The surface that the binder covered was a shallow, mixed one: an exposed strand edge, a short helical turn carrying an aromatic ring, and nearby loops bearing acidic side chains. It belonged to a homolog of the guanine nucleotide exchange factor MSS4 from Schizosaccharomyces. Nothing here was measured in a laboratory; the structures were computed, and each effect was called from a structure prediction model's own confidence in the interface.

Target sequence: MSNLRIVCQHCPSVVFNNKRPDVVKRPTMSAMLHSETQEDLETDDFFLLKDPFAFDNVSVSKPLANNYKLLACADCEKGPLGYYDSKNNEYLLLCSLEKN

Starting binder sequence: MELRKVSWVYKTKEGSLSGSFELPVDASEERVRKVAREIIRELRKLFGLGKMAVTYEDKDGNEWIYIFASSSILPVN

Predicted complex (target, then binder):
């Protein structure tokens, strides 16, 4: 019921400030591609969004795999914030970002 | 020189409007964002607070999408 507020880890930009989305289990970013270097990439909990206008600030552009694209901060281009699944039209925001 | 079309949609509580601008195909992503921010500032002045989606296709065929809230672009009027 309360809002979820996510701020970029690298700059003051507000990424998301809206009604708290449902949490879903989806493939980890590390399992999706190849990375074992970052602990956050090994989590499988994501806030699920279907409408990109739910974000205040996001970049959806860098391809990760066939139907997956990186979510990053639109102001500084740093992340990762999660990924977009174009096959299912799912914007998946890492739940771990809330702790930071 | 080759130009690419960058499309935008600006949504407010009252409705939405759209437009586009052109940049050279080799223009940086930073330049796309800078132009988009100038447009957002004007749209905020005319239509109030909202969010803008910016879309374009790079030279390799990849689609890029940016979302910006006009409240975070203009700290002072």
């Amino acid at each position: 019921m309360s809002n979820l507020r996510i701020v970029c880890q690298h700059c003051p930009s507000v990424v998301f400030n809206n009604k708290r989305p449902d949490v879903v289990k989806r493939p980890t970013m590390s399992a999706m591609l190849h990375s074992e270097t970052q602990e956050d990439l090994e989590t499988d909990d994501f806030f699920l969004l279907k409408d990109p206008f739910a974000f205040d600030n996001v970049s959806v552009s860098k391809p990760l795999a066939n139907n997956y694209k990186l979510l990053a901060c639109a102001d500084c281009e740093k992340g990762p914030l999660g990924y977009y699944d174009s096959k299912n039209n799912e914007y998946l925001l890492l739940c771990s970002l809330e702790k930071n | 020189m080759e130009l690419r079309k960058v499309s935008w949609v600006y949504k407010t509580k009252e409705g939405s409007l759209s437009g586009s601008f052109e940049l050279p195909v080799d223009a940086s992503e930073e330049r796309v964002r800078k132009v988009a921010r100038e447009i957002i500032r004007e749209l905020r002045k005319l239509f109030g607070l909202g969010k803008m989606a910016v879309t374009y296709e790079d030279k390799d065929g990849n689609e890029w999408i940016y979302i910006f809230a006009s409240s975070s672009i203009l700290p002072v009027n």

In the starting model, the binder's fourth strand ran beside target residues 56 to 60, pairing backbone to backbone, with Ile67 against Pro52, Phe55 and Val58. Binder Lys51 reached Asp56 and the backbone of the turn at 53 to 55. From the binder's first helix, Arg33 and Arg37 faced target Glu77 and Asp75. This design was the first baseline.

The first variant carried Ala53→Met/Leu74→Pro. Binder Ala53, in the third strand, packed against target Phe53; Leu74, in a loop near the end of the chain, had no steady contact. Assuming the binder acquired both replacements, the complex was predicted to be more stable, and the variant became the baseline. Met53 still packed on Phe53, probably offering it more nonpolar surface, though the pair was not separated and Pro74 touched nothing steadily.

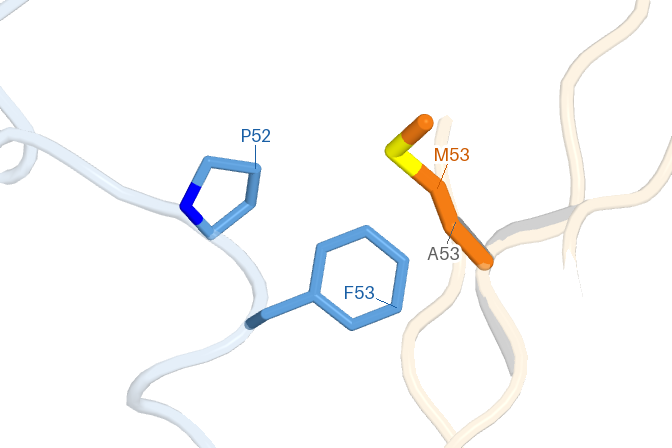
Ala53→Met beside target Pro52 and Phe53, with the old side chain in gray, the new one in orange and the target's residues in blue. These views use one predicted model apiece and draw its polar contacts as dashes; a bond that most other predictions lack is treated as absent in the text.

The next variant carried Ile67→Glu. In the fourth strand, Ile67 packed on target Pro52, Phe53, Phe55 and Val58 and shared backbone hydrogen bonds with Val58. The replacement was predicted to be highly unfavorable for binding, and the baseline stood. The model gave no reliable placement for Glu67, so its contacts could not be read; a likely reason is that a charged carboxylate suited this nonpolar pocket poorly.

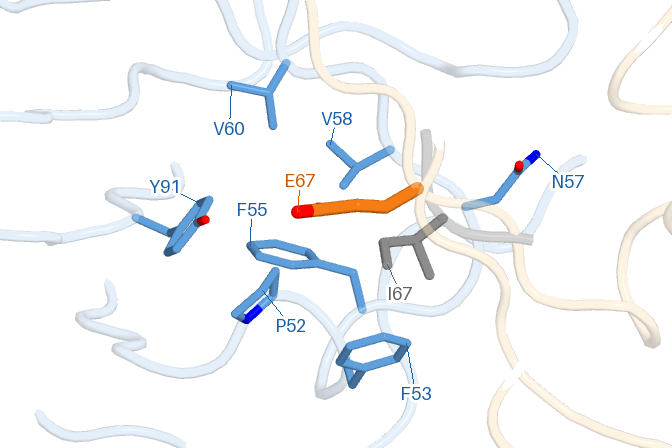
Ile67→Glu, drawn with target Pro52, Phe53, Phe55, Asn57, Val58, Val60 and Tyr91.

Tyr66→Asn followed, one position back in the same strand, where Tyr66 packed on target Ser59 and hydrogen-bonded to Glu77. With Asn66 in place, predicted binding was about the same as for the baseline, which was kept. Asn66 still packed on Ser59 and gained a hydrogen bond to it while losing the one to Glu77, an exchange that may have balanced out.

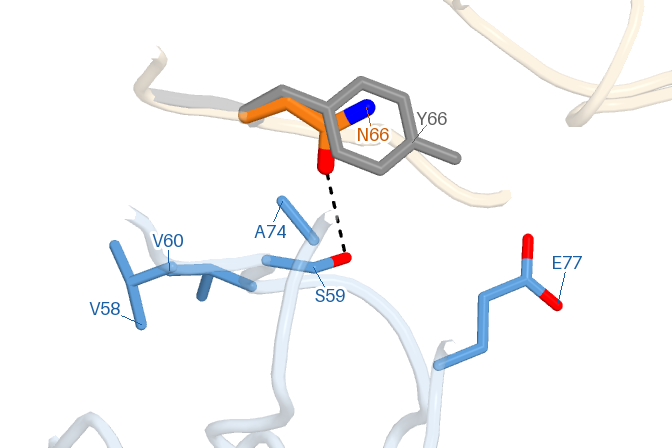
Tyr66→Asn, drawn with target Val58, Ser59, Val60, Ala74 and Glu77.

The following variant combined Arg37→Glu/Met53→Leu/Ile67→Leu. Arg37 formed a salt bridge with target Asp75, Met53 packed on Phe53, and Ile67 filled the pocket described above. Assuming the binder acquired all three, the complex was predicted to be far less stable, so none was carried forward. Both leucines kept nonpolar contacts, and Leu67 kept its backbone pairing, but Glu37 had no steady contact and Arg33 lost its hydrogen bond to the backbone of Ala74. Placing an acid near Asp75 was a plausible cause, though not an isolated one.

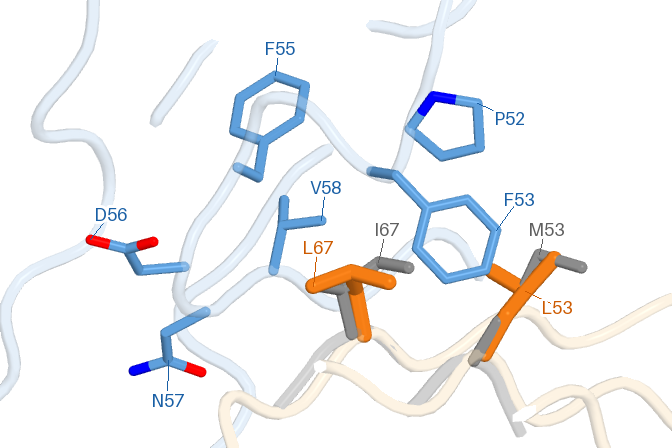
Met53→Leu and Ile67→Leu, drawn with target Pro52, Phe53, Phe55, Asp56, Asn57 and Val58.

Lys51→Glu/Phe68→Tyr came next. Lys51, in the third strand, made a salt bridge with target Asp56 and hydrogen bonds to the backbone of Phe53, Ala54 and Phe55; Phe68 packed on Ala74. Together the replacements were predicted to be strongly unfavorable for binding, leaving the baseline unchanged. Neither new side chain could be placed with confidence. Reversing the charge opposite Asp56 would be expected to hurt, but the share due to Tyr68 remained unknown.

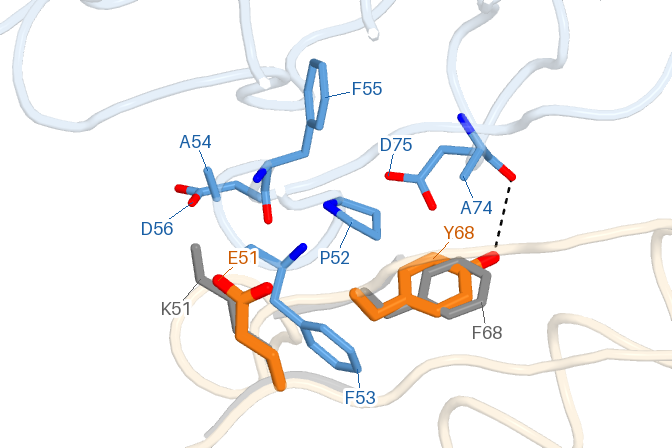
Lys51→Glu and Phe68→Tyr, drawn with target Pro52, Phe53, Ala54, Phe55, Asp56, Ala74 and Asp75.

Arg33→Ile was then tried alone. From the first helix, Arg33 formed a salt bridge with target Glu77, packed on it, and hydrogen-bonded to the backbone of Ala74. With Ile33 in place, predicted binding was weaker than for the baseline, which was retained. Ile33 made only marginal contact with Ala74 and Glu77; having neither charge nor polar groups, it presumably could not replace what arginine supplied.

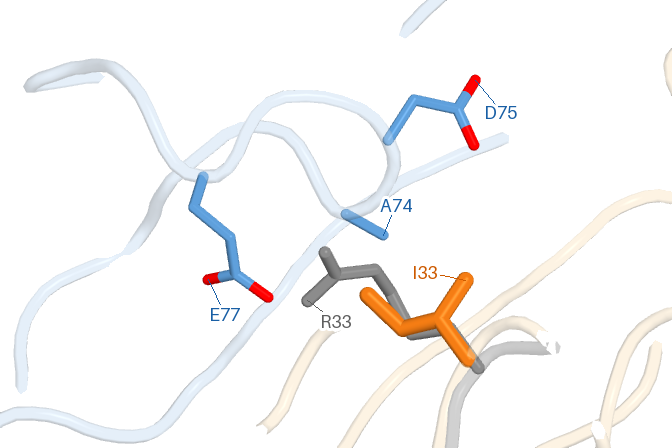
Arg33→Ile, drawn with target Ala74, Asp75 and Glu77.

Lys11→Glu altered the first strand, where Lys11 packed on target Phe53. Assuming the binder acquired Glu11, the complex was predicted to be as stable as before, and the baseline did not change. Glu11 also packed on Phe53, which suggests that the contact did not depend on the sign of the charge.

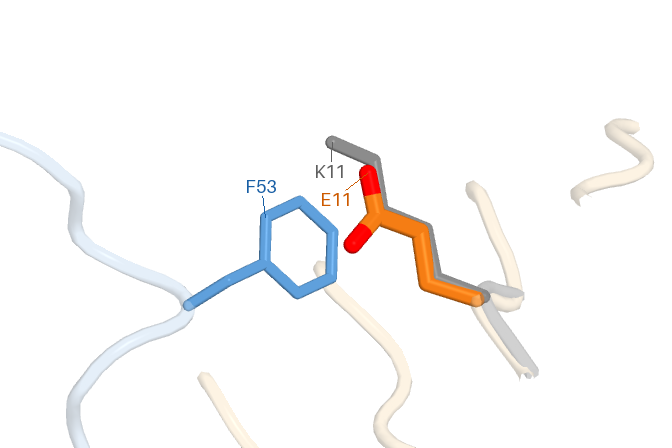
Lys11→Glu beside target Phe53.

Lys11→Glu returned in the next variant, joined by Arg33→His/Phe68→Ile. The old side chains touched Phe53, the Ala74 to Glu77 loop, and Ala74, respectively. The combination was predicted to be very unfavorable for binding and was dropped. Glu11 kept its contact, while His33 packed only on Ala74 and Ile68 grazed Asp56. Since Glu11 had been neutral alone, the loss more likely came from the other two, perhaps through the missing salt bridge to Glu77.

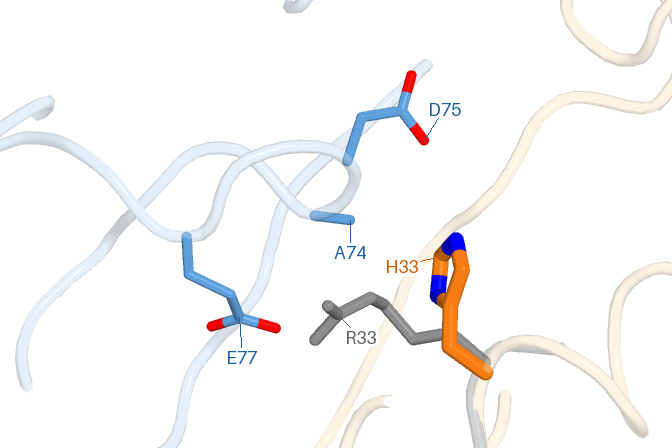
Arg33→His, drawn with target Ala74, Asp75 and Glu77.

Lys51→Arg kept the positive charge at the residue that bridged target Asp56 and the backbone of 53 to 55. With Arg51 in place, predicted binding was weaker than for the baseline, which stood. The salt bridge survived, as did hydrogen bonds to the backbone of Phe53 and Phe55, but the one to Ala54 and the packing on Phe55 and Asp56 disappeared. The bulkier arginine probably fitted this turn less well.

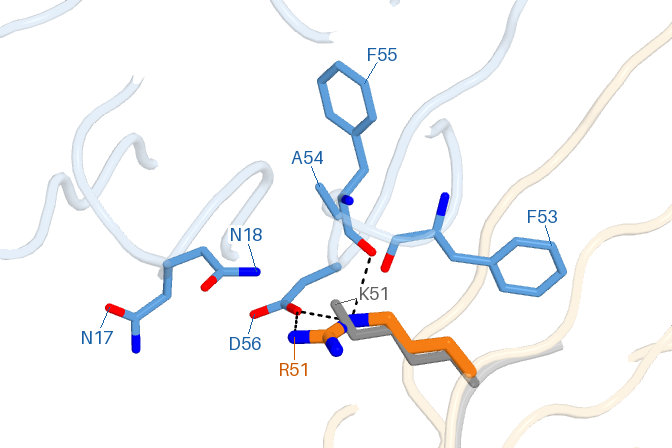
Lys51→Arg, drawn with target Asn17, Asn18, Phe53, Ala54, Phe55 and Asp56.

Val9→Met changed another first-strand residue that packed on target Phe53. Assuming the binder acquired Met9, the complex was predicted to be about as stable as before, so the baseline was kept. Met9 still lay against Phe53, one nonpolar side chain apparently serving as well as the other.

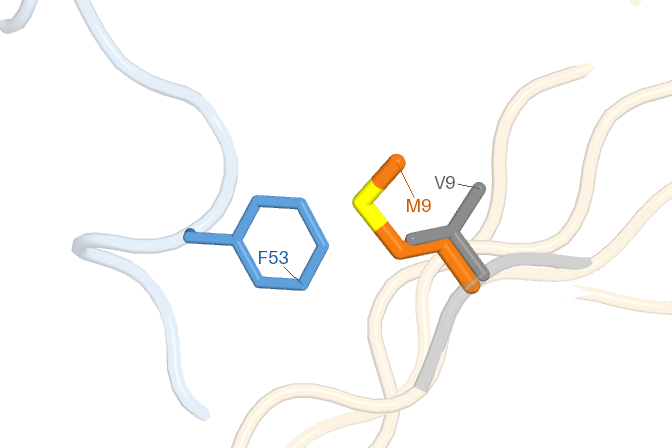
Val9→Met beside target Phe53.

Lys11→Leu/Tyr66→Phe/Ala69→Ser touched three positions. Lys11 packed on target Phe53; Tyr66 packed on Ser59 and hydrogen-bonded to Glu77; Ala69 packed on Asp56 and paired with its backbone. Together they were predicted to be unfavorable for binding, and none was kept. All three new residues preserved the packing, and Ser69 the pairing. The clearest loss was the hydrogen bond to Glu77, which Phe66 could not make, but Asn66 had lost it too without a net penalty, so the contacts did not settle the cause.

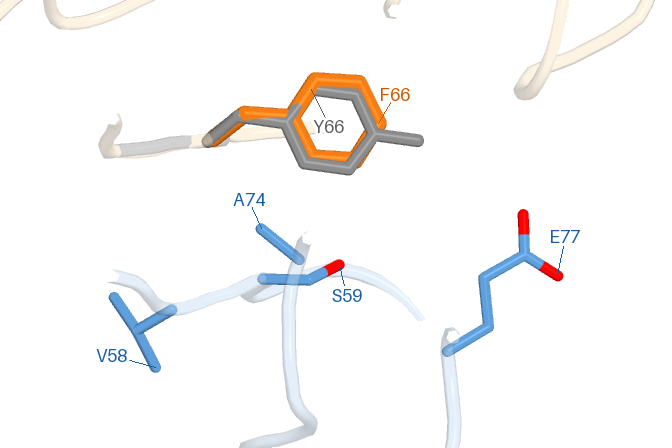
Tyr66→Phe, drawn with target Val58, Ser59, Ala74 and Glu77.

Ile65→Lys was made in the fourth strand, where Ile65 packed on target Val60 and paired with its backbone. With Lys65 in place, predicted binding was stronger than for the baseline, and the variant took over that role. The pairing remained, and Lys65 added a hydrogen bond to Tyr91. Nearby, binder Asn62 gained hydrogen bonds to Lys69 and the backbone of Ser61. A long polar side chain seemed to suit this edge better than a nonpolar one.

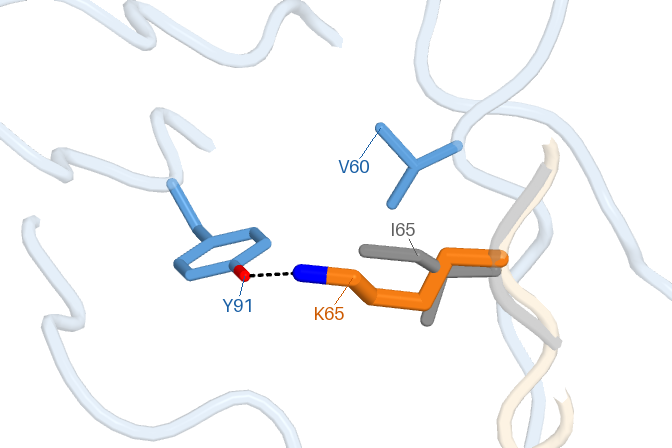
Ile65→Lys, drawn with target Val60 and Tyr91.

Arg37→Trp/Met52→Lys followed. Arg37 held its salt bridge with target Asp75, while Met52 made only slight contact with Phe53. Assuming the binder acquired both, the complex was predicted to be much less stable, and the baseline remained. Neither replacement had a trustworthy position. Tryptophan, being uncharged, could not have restored the salt bridge, but the two effects were not separated.

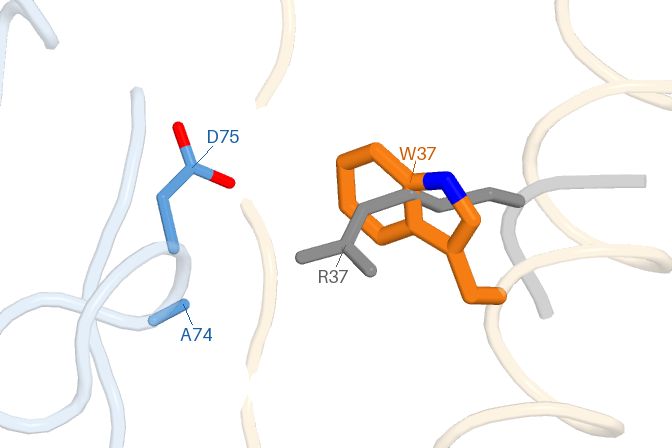
Arg37→Trp laid onto the earlier design's pose, with target Ala74 and Asp75.

Val9→Ile/Glu29→Phe/Trp64→Asn formed the next variant. Val9 packed on target Phe53, Glu29 in the helix had no steady contact, and Trp64 packed on Ser61. The set was predicted to be favorable for binding and became the baseline. Ile9 kept to Phe53, Phe29 now packed on Glu77, and Asn64 packed on and hydrogen-bonded to Ser61. That added polar match may have helped, though three replacements shared the gain.

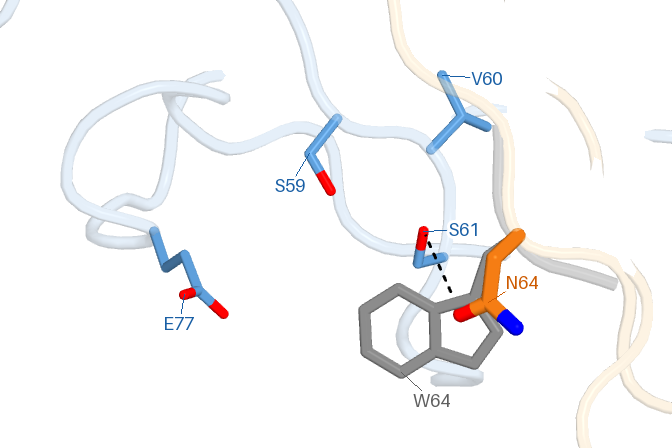
Trp64→Asn, drawn with target Ser59, Val60, Ser61 and Glu77.

Lys11→Pro/Met53→Ala/Lys65→Leu was tried on this baseline. Lys11 and Met53 packed on target Phe53; Lys65 hydrogen-bonded to Tyr91 and, through its backbone, to Ser61, besides pairing with Val60. With all three in place, predicted binding was weaker than for the baseline, which was kept. Pro11 and Ala53 still touched Phe53, but Ile9 no longer did. Leu65 packed on Pro52 and Val60 yet lost the bonds to Ser61 and Tyr91, a likely but unisolated part of the cost.

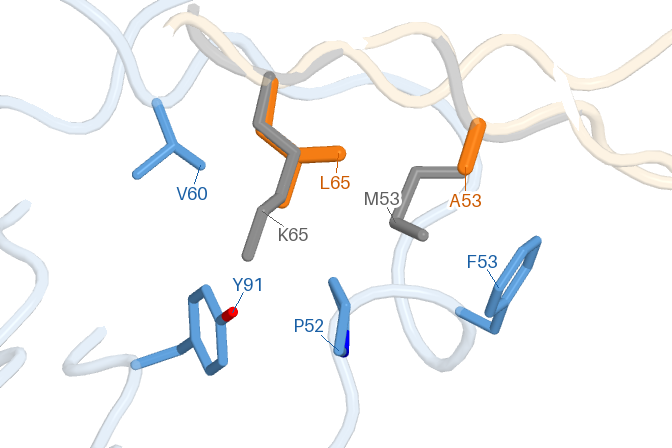
Met53→Ala and Lys65→Leu, drawn with target Pro52, Phe53, Val60 and Tyr91.

Asn64→Trp restored the original residue in place of the asparagine that packed on and hydrogen-bonded to target Ser61. Assuming the binder acquired Trp64, the complex was predicted to be less stable, and Asn64 stayed. Trp64 packed on Ser61 without the hydrogen bond, and Asn62 lost its contacts with Ser61, Pro63 and Lys69. The bulky ring probably disturbed this small polar cluster.

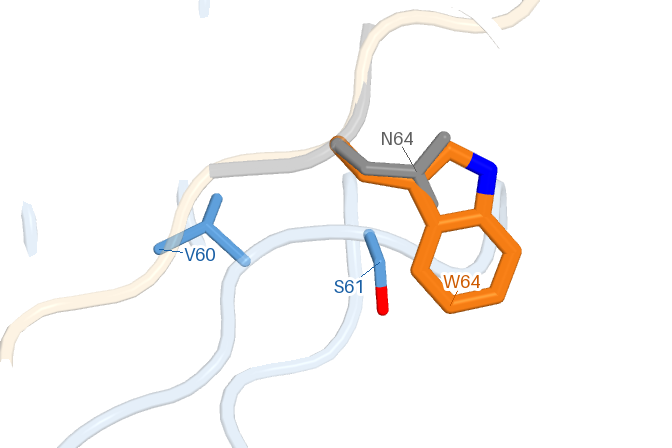
Asn64→Trp, drawn with target Val60 and Ser61.

Glu63→Gln/Lys65→Ala/Ile67→Arg was the last variant. Glu63 hydrogen-bonded through its backbone to target Lys69, Lys65 reached Tyr91, and Ile67 occupied its nonpolar pocket. The combination was predicted to be extremely unfavorable for binding, and the baseline stood. Gln63 kept its contact, and Arg67 even gained hydrogen bonds to the backbone of Pro52 and Phe55. Ala65, however, could not reach Tyr91, and Asn62 and Asn64 lost their hydrogen bonds. A charge placed among nonpolar residues may have added to the damage.

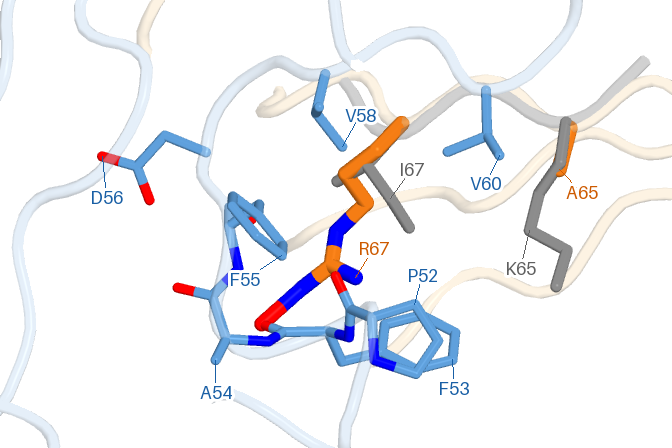
Lys65→Ala and Ile67→Arg, drawn with target Pro52, Phe53, Ala54, Phe55, Asp56, Val58 and Val60.

The best design was therefore the variant with Ile9, Phe29 and Asn64, which also carried Met53, Pro74 and Lys65 from earlier steps. It was predicted to bind far better than the starting design.

Final binder sequence: MELRKVSWIYKTKEGSLSGSFELPVDASFERVRKVAREIIRELRKLFGLGKMMVTYEDKDGNENKYIFASSSIPPVN

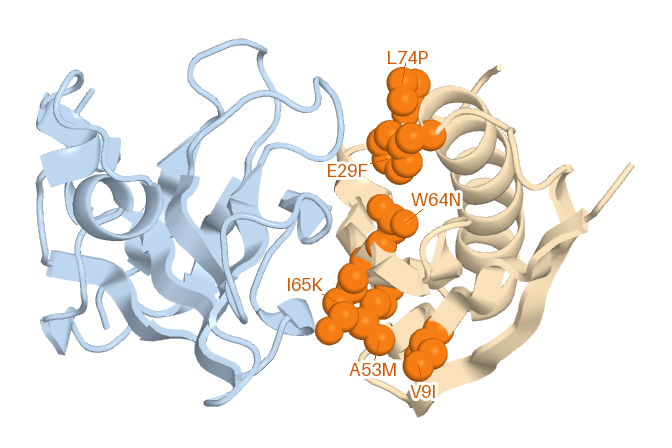
The whole final complex, with the target in pale blue, the binder in pale orange and the side chains that differ from the start as orange spheres.

Taken together, the predictions favored a binder that paired its fourth strand with target residues 56 to 60 and matched each neighboring patch in character. Position 67 called for a nonpolar side chain, isoleucine being the best seen; glutamate failed there alone, and leucine and arginine only in losing combinations. Position 51 favored lysine over arginine, and glutamate fared badly in company. Arg33 served the acidic loop better than isoleucine did, and Arg37 probably mattered too, although it was replaced only alongside other residues. On the strand edge, Lys65 was preferred to isoleucine, and Asn64 to tryptophan, both in single replacements. Around target Phe53, positions 9 and 11 were tolerant: valine and methionine were equivalent at 9, lysine and glutamate at 11. Methionine at 53 looked helpful but was never tested alone, and the same doubt applied to Phe29. What the predictions advised against was a charge in the pocket around Ile67, the loss of positive charge opposite Glu77 and probably Asp75, and bulk in place of the small polar group beside Ser61.